Researcher: The target is a carrier domain-containing protein from Paenibacillaceae, possibly just one domain of it.

Its sequence is: MSMAAEALTGKVVDIIAGIANRPAAETSAGHSLAEDLGIDSILMLELLARLEEEFGFELEIDDLRPEKLRSVEAVVRFVREKAGS

The starting nanobody is: QVQLQESGGGLVQPGSSLRLSCAASGFEFHRYWMHWVRQAPGKGPEWVSIILSRSGSTNYATSVKGRFSISRDNPSKTLYLQMNSLRPEDSAVYYCARDGYLYFSDGDPVFDYDYRGQGTQVTVSS

Backbone model:
Amino acid sequence: MSMAAEALTGKVVDIIAGIANRPAAETSAGHSLAEDLGIDSILMLELLARLEEEFGFELEIDDLRPEKLRSVEAVVRFVREKAGS
Amino acid sequence: QVQLQESGGGLVQPGSSLRLSCAASGFEFHRYWMHWVRQAPGKGPEWVSIILSRSGSTNYATSVKGRFSISRDNPSKTLYLQMNSLRPEDSAVYYCARDGYLYFSDGDPVFDYDYRGQGTQVTVSS
């Protein structure tokens, strides 16, 4: 994993942790957004909006899939794909 | 407070076009996904279309795909529905609605709105 990819991962984790109102140090790649971090249907919208703003990408309807958005590591992979680095 | 005001409805003949508008206020319109929903007399609400806040990516109910086009203008806080090739079965009260939720059910996204306007009547008859 490149140094740019590590920085992106850290930023994504920080955003997720902030939305979940948790310390980033207590947020791991394997965490489920809903079940482990309590990110509900309302907070999911806020998370997606913050990711769009931070990484400068634009969500498409086809991006809205559970395999892309269910866990911290899935979200990291998703942002890497959308941001193209 | 959230306000959504629809306009542009009317009585038209089959095959006609209409453009509905929705003026939004009381919230940061550019941050929200928006819907059109319609309700015919004696029927439950029927989802018509969604538009995403940033990309403008859209989706439509099968019954209107190819005939209806949703669009938005974030600076003026206005949502639009262009309705072409109107049919009698399109007759309904049309509501502008703000998305408030994203769920997943059986692998599919499920949207739901938290606010809607008063609606504008569209009647298509010969």

What is the site like?

Modeller: With each chain numbered sequentially, it spans helices and loops where the target's hydrophobic Leu45, Leu48, Ile61 and Leu64 are accompanied by Ser41 and the acidic Glu52, Glu58 and Glu60. Every structure and change in binding here is computed, not measured.

Researcher: How does a candidate with I50S and S57M in CDR2 and F111V in CDR3 fare?

Modeller: It is a far poorer predicted binder, with no reliable pose. Originally, binder Ser57 hydrogen-bonds to target Glu60 and the Ile61 backbone, Phe111 rests on target Leu64, and Ile50 grazes target Ile61. Methionine lacks serine's hydroxyl and the other edits remove hydrophobic bulk, so any could be responsible.

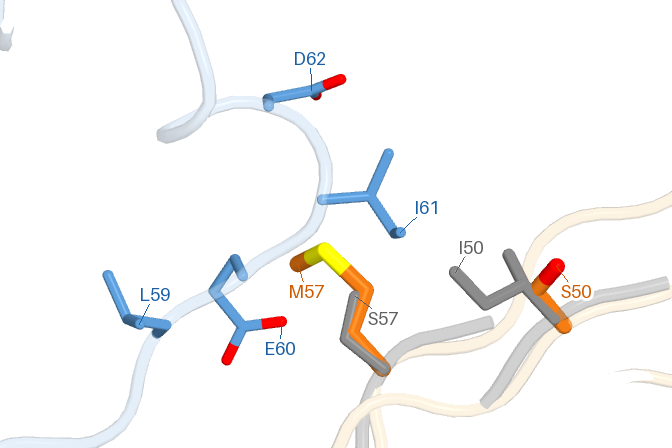
S57M and I50S are overlaid on the earlier pose near target Glu60 and Ile61, with old side chains gray, new ones orange and target residues blue. Dashes in these pictures mark polar contacts in a single prediction; the discussion ignores those that don't recur across predictions.

Researcher: What about G100Y, P109K and F111Y in CDR3?

Modeller: Predicted binding is much poorer, and the placement is uncertain. Binder Pro109 and Phe111 start against target Leu64, with Gly100 skimming target Ile42 and Leu45. Added bulk or charge might disturb these hydrophobic contacts, but the edits cannot be separated.

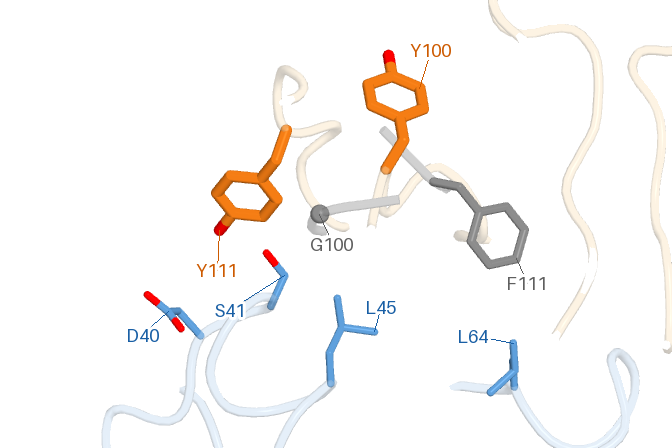
G100Y and F111Y appear with target Ser41, Leu45 and Leu64.

Researcher: And S55T alone, in CDR2?

Modeller: That makes a far poorer predicted binder, lacking a dependable pose. Binder Ser55 lies against target Glu58 and hydrogen-bonds to the target's Leu59 backbone. Threonine keeps the hydroxyl, so its extra methyl presumably crowds the contact or changes the loop's shape.

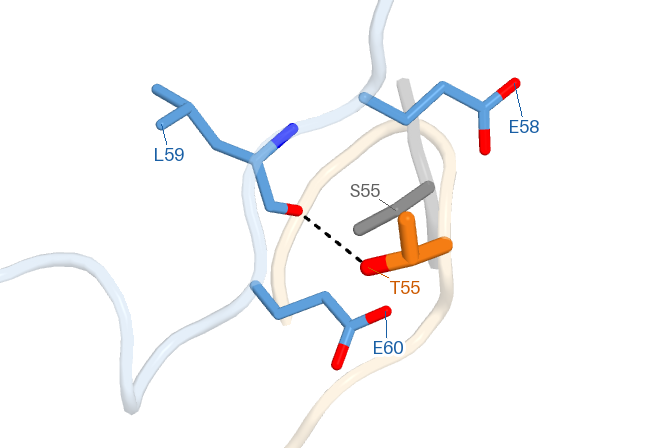
S55T is shown beside target Glu58, Leu59 and Glu60.

Researcher: What do Y101G and F111Y do in CDR3?

Modeller: They give a far better predicted binder, which becomes the baseline. Binder Tyr101 leans on target Ile42, whereas glycine only brushes that area, and Tyr111 meets target Leu64 more lightly than phenylalanine. Binder Leu102 shifts from target Leu45 to Met44, and Pro109 loosens from target Leu64. Lighter contacts do not explain the gain, though glycine may let the loop settle with less strain.

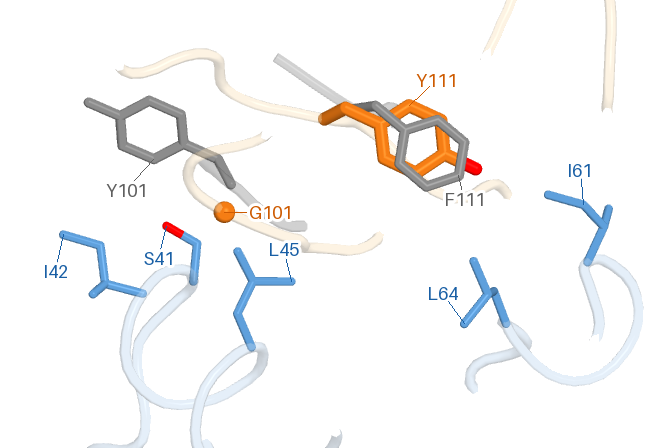
Y101G and F111Y are drawn with target Ile42, Leu45, Ile61 and Leu64.

Researcher: How about R31Y in CDR1, with R54E and T58S in CDR2?

Modeller: This candidate is a much poorer predicted binder and cannot be placed reliably. Binder Arg54 lies against target Glu52 and Glu58, so reversing its charge plausibly brings repulsion. Binder Arg31 and Thr58 only graze target Glu53 and Ile61 respectively, but their edits could contribute.

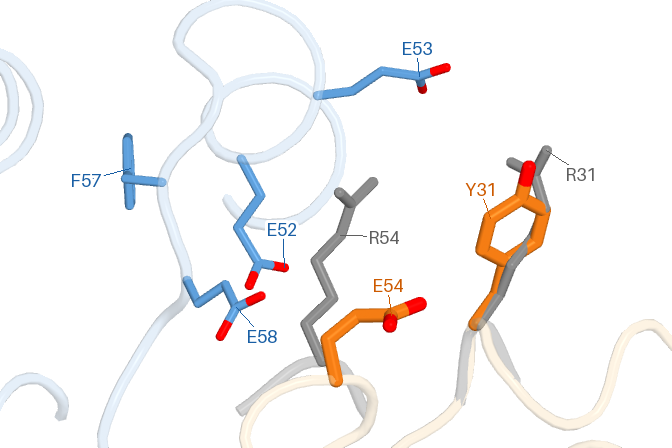
R54E and R31Y are laid onto the earlier pose near target Glu52, Glu53 and Glu58.

Researcher: What happens with Y113F in CDR3?

Modeller: Predicted binding is essentially unchanged, so the baseline stays. Neither ring touches the target consistently, which suggests the hydroxyl matters little.

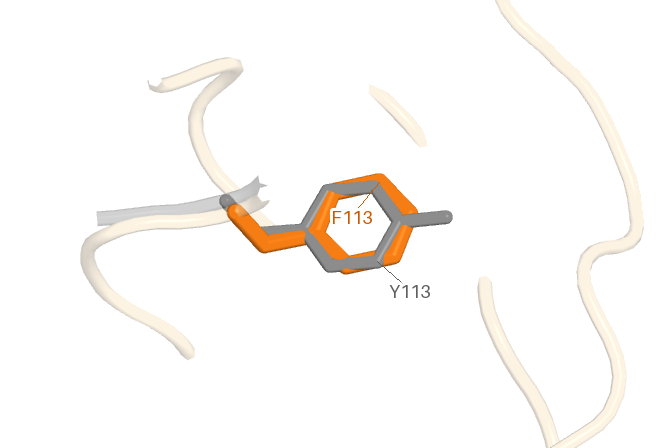
Y113F is shown with no target residue close enough to draw.

Researcher: And its neighbour, D112T?

Modeller: The result is a poorer predicted binder. In the baseline, binder Asp112 hydrogen-bonds to target Ser41, which threonine scarcely reaches. The carboxylate, a good acceptor, seems to provide a useful polar anchor.

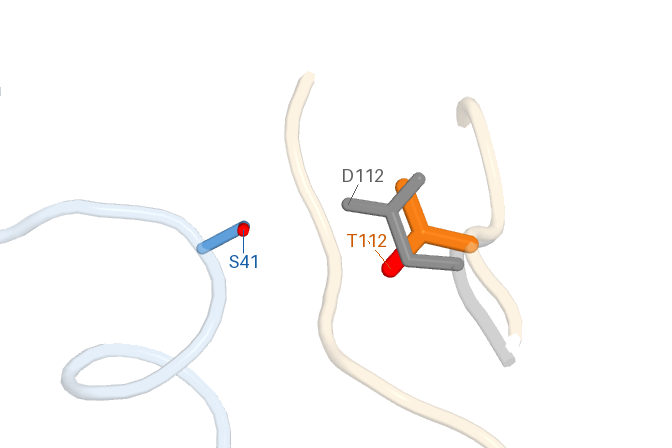
D112T appears beside target Ser41.

Researcher: What of G100N and G107R, also in CDR3?

Modeller: It is a comparable predicted binder, and neither edit is kept. Binder Asn100 skims target Ile42 and Leu45 as glycine does, now also Ser41, while position 107 still just brushes target Pro66. Binder Tyr111 settles onto target Leu64 without evident benefit.

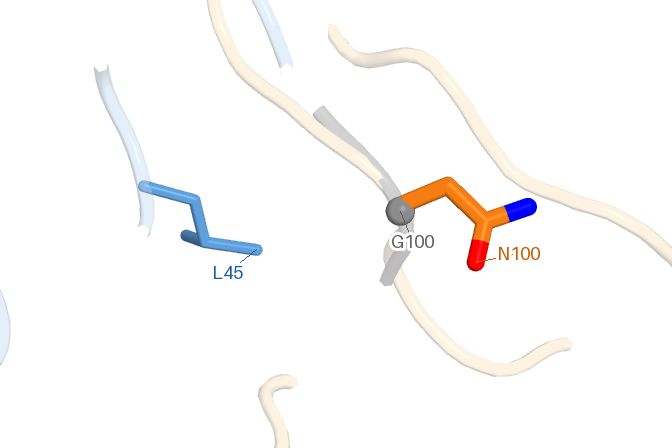
G100N is drawn with target Leu45.

Researcher: How does L52F in CDR2 fare?

Modeller: Far poorer as a predicted binder, with no trustworthy pose. Binder Leu52 fits against target Leu59, Glu60 and Ile61. Phenylalanine is also hydrophobic, so the likely problem is the size and shape of its rigid ring.

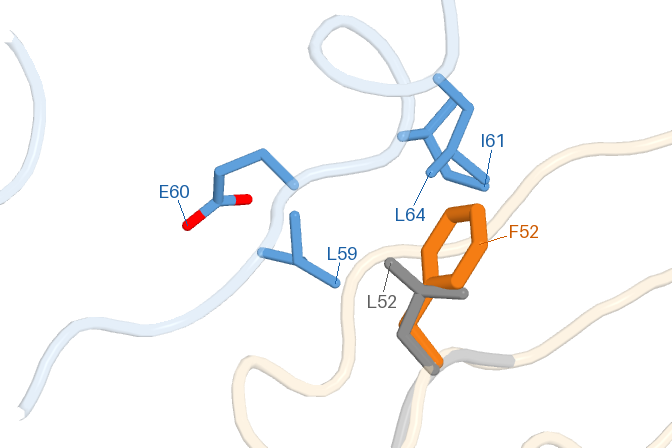
L52F is overlaid on the earlier pose beside target Leu59, Glu60, Ile61 and Leu64.

Researcher: What about S57Y in CDR2 with Y103L in CDR3?

Modeller: Predicted binding is far poorer, and no convincing pose emerges. Binder Ser57 bonds to target Glu60 and the Ile61 backbone, and tyrosine's hydroxyl probably sits too far out to substitute. Binder Tyr103 rests on target Ser41, so losing that ring may also matter.

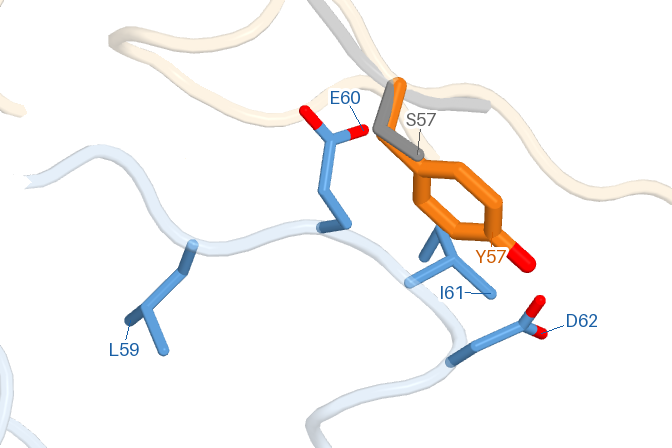
S57Y is laid onto the earlier pose near target Glu60 and Ile61.

Researcher: And R31K in CDR1?

Modeller: It is neither a better nor a poorer predicted binder, and the baseline stands. Lysine keeps the charge but loses arginine's faint contact with target Glu53, which appears dispensable.

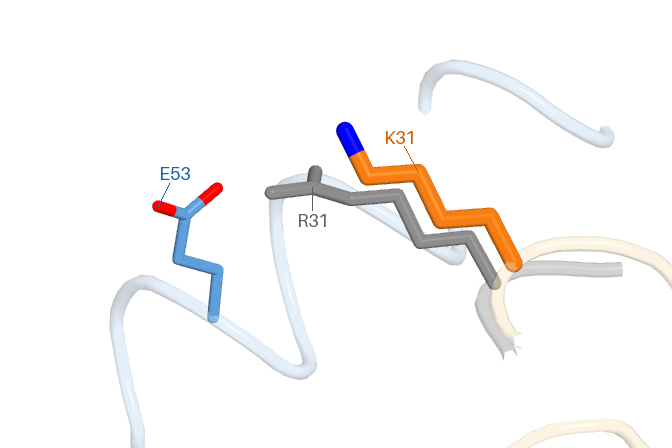
R31K is shown with target Glu53.

Researcher: What does V110K in CDR3 do?

Modeller: It yields a better predicted binder and is carried forward. Neither side chain has a lasting target contact, so contacts offer no explanation. Lysine might suit solvent exposure or complement the acidic target from a distance.

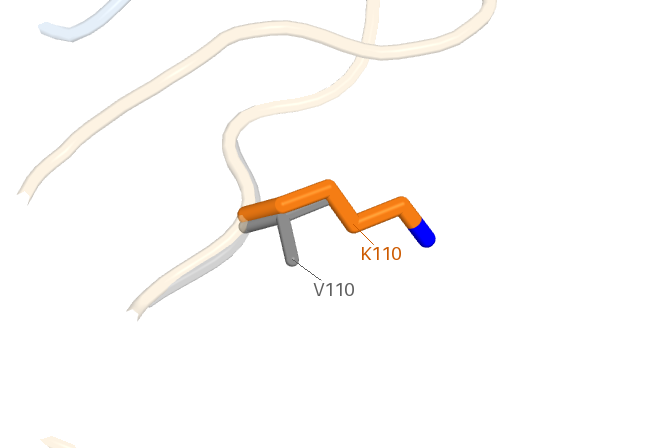
V110K appears with no target residue near enough to draw.

Researcher: How about G100I, F104Y and P109F in that loop?

Modeller: Predicted binding stays about level, and the edits are not adopted. Binder Phe104 covers target Leu64, Arg65, Pro66 and Leu69, whereas Tyr104 meets target Pro66 and Arg70. Binder Phe109 takes over the original patch and reaches target Met44. Binder Ile100 remains peripheral, and Asp112 loses its bond to target Ser41. Gains and losses may cancel.

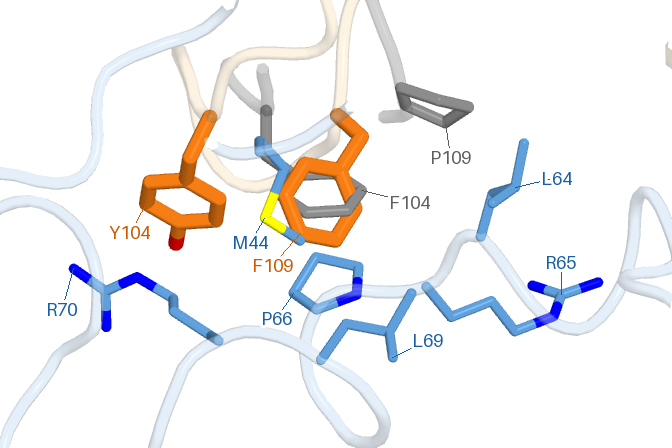
F104Y and P109F are drawn with target Met44, Leu64, Pro66, Leu69 and Arg70.

Researcher: What follows from R54H in CDR2, with G101Q and L102T in CDR3?

Modeller: A much poorer predicted binder. Binder His54 keeps target Glu52 but loses Glu58, and Thr102 gives up leucine's contact with target Met44 and its backbone bond to Ser41. Binder Trp33, Leu52 and Tyr103 lose packing against target Leu48, Glu60 and Ser41 respectively.

There are gains: binder Gln101 meets target Ile42 and Leu45, binder residues 101 and 103 form backbone hydrogen bonds with target Ser41, and binder Ser55 presses against target Glu58 and Leu59. These apparently fail to compensate, and no single edit can be blamed.

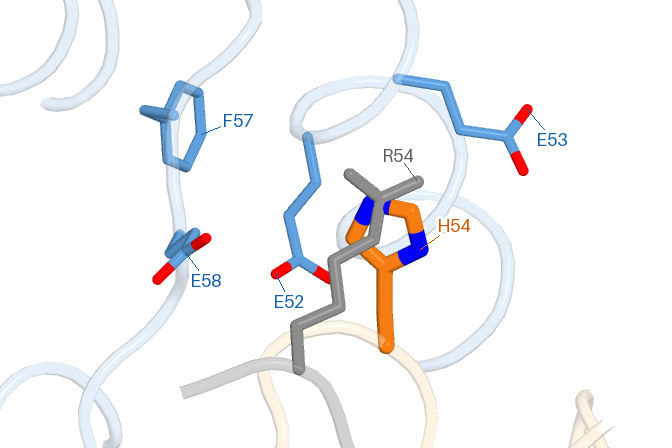
R54H is shown near target Glu52 and Glu58.

Researcher: And R31K in CDR1, with D99T and Y113F in CDR3?

Modeller: This is a better predicted binder, and all three edits enter the baseline. Binder Asp99 hardly reaches target Leu45, but threonine nestles against it, and binder Pro109 regains target Leu64. Binder positions 31 and 113 make no steady contact. Since their edits are individually neutral on an earlier baseline, D99T is the likeliest contributor, trading a charge for a methyl group beside leucine, though no candidate isolates it.

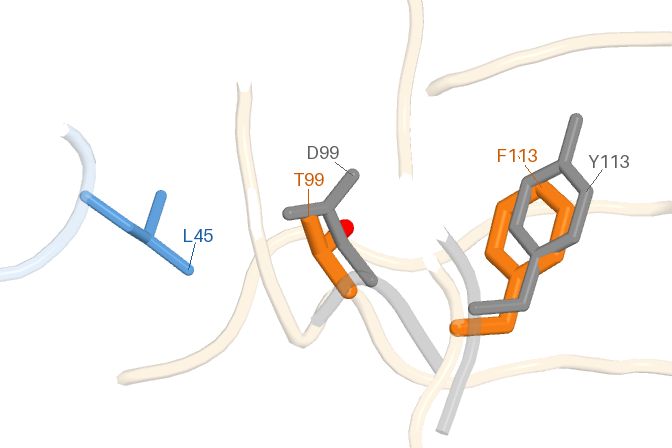
D99T and Y113F appear with target Leu45.

Researcher: What about L52F in CDR2, with T99V and P109V in CDR3?

Modeller: Together they make a far poorer predicted binder. Binder Phe52 keeps leucine's partners and adds target Leu64, which Val109 also touches, as proline does. Binder Val99 largely loses target Leu45. Binder Trp33 exchanges target Leu48 for Leu59, and Leu102 gains target Leu64. The larger ring may distort the fit, consistent with L52F alone, although the valines could share responsibility.

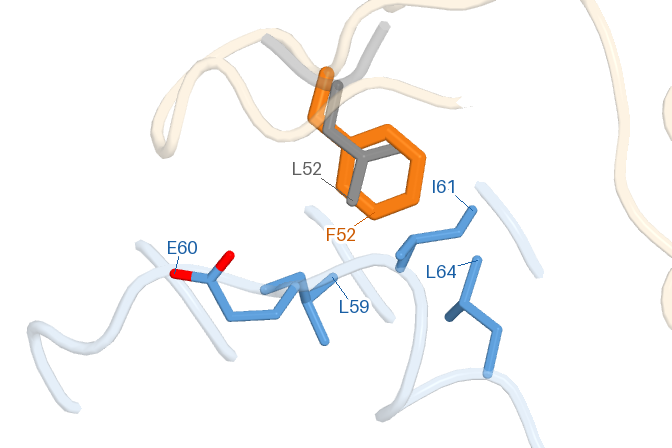
L52F is drawn with target Leu59, Glu60, Ile61 and Leu64.

Researcher: Which design is best overall?

Modeller: The one carrying R31K, D99T, Y101G, V110K, F111Y and Y113F, a far better predicted binder than the start, with a confidently modelled interface.

Its sequence is: QVQLQESGGGLVQPGSSLRLSCAASGFEFHKYWMHWVRQAPGKGPEWVSIILSRSGSTNYATSVKGRFSISRDNPSKTLYLQMNSLRPEDSAVYYCARTGGLYFSDGDPKYDFDYRGQGTQVTVSS

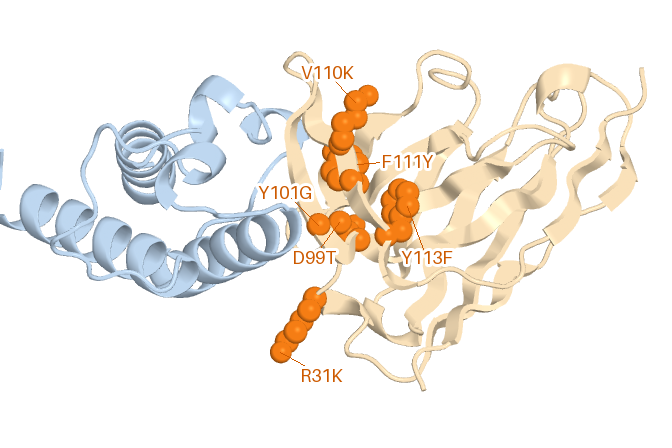
The final complex shows the target in pale blue and the binder in pale orange, with side chains that differ from the start as orange spheres.

Researcher: What does this target want from a binder?

Modeller: The predictions favor a closely fitted CDR2: leucine at 52, small serines at 55 and 57 bonding to the target's loop backbone, Asn59 against target Ile61, and positive Arg54 beside the target's glutamates.

They also favor covering the hydrophobic surface, with binder Trp33 on target Leu45, Leu48 and Leu64, Thr99 on target Leu45, and Phe104 and Pro109 around target Leu64. Binder Leu102 meets target Met44, while its backbone and binder Asp112 hold target Ser41. Glycine at 101 paired with tyrosine at 111 is favored, as is lysine at 110, despite little direct contact.

The predictions argue against extra bulk at binder positions 52 and 55 and against losing the carboxylate at 112. Less certainly, because those edits come in combinations, they discourage enlarging Ser57 or replacing Arg54 or Leu102.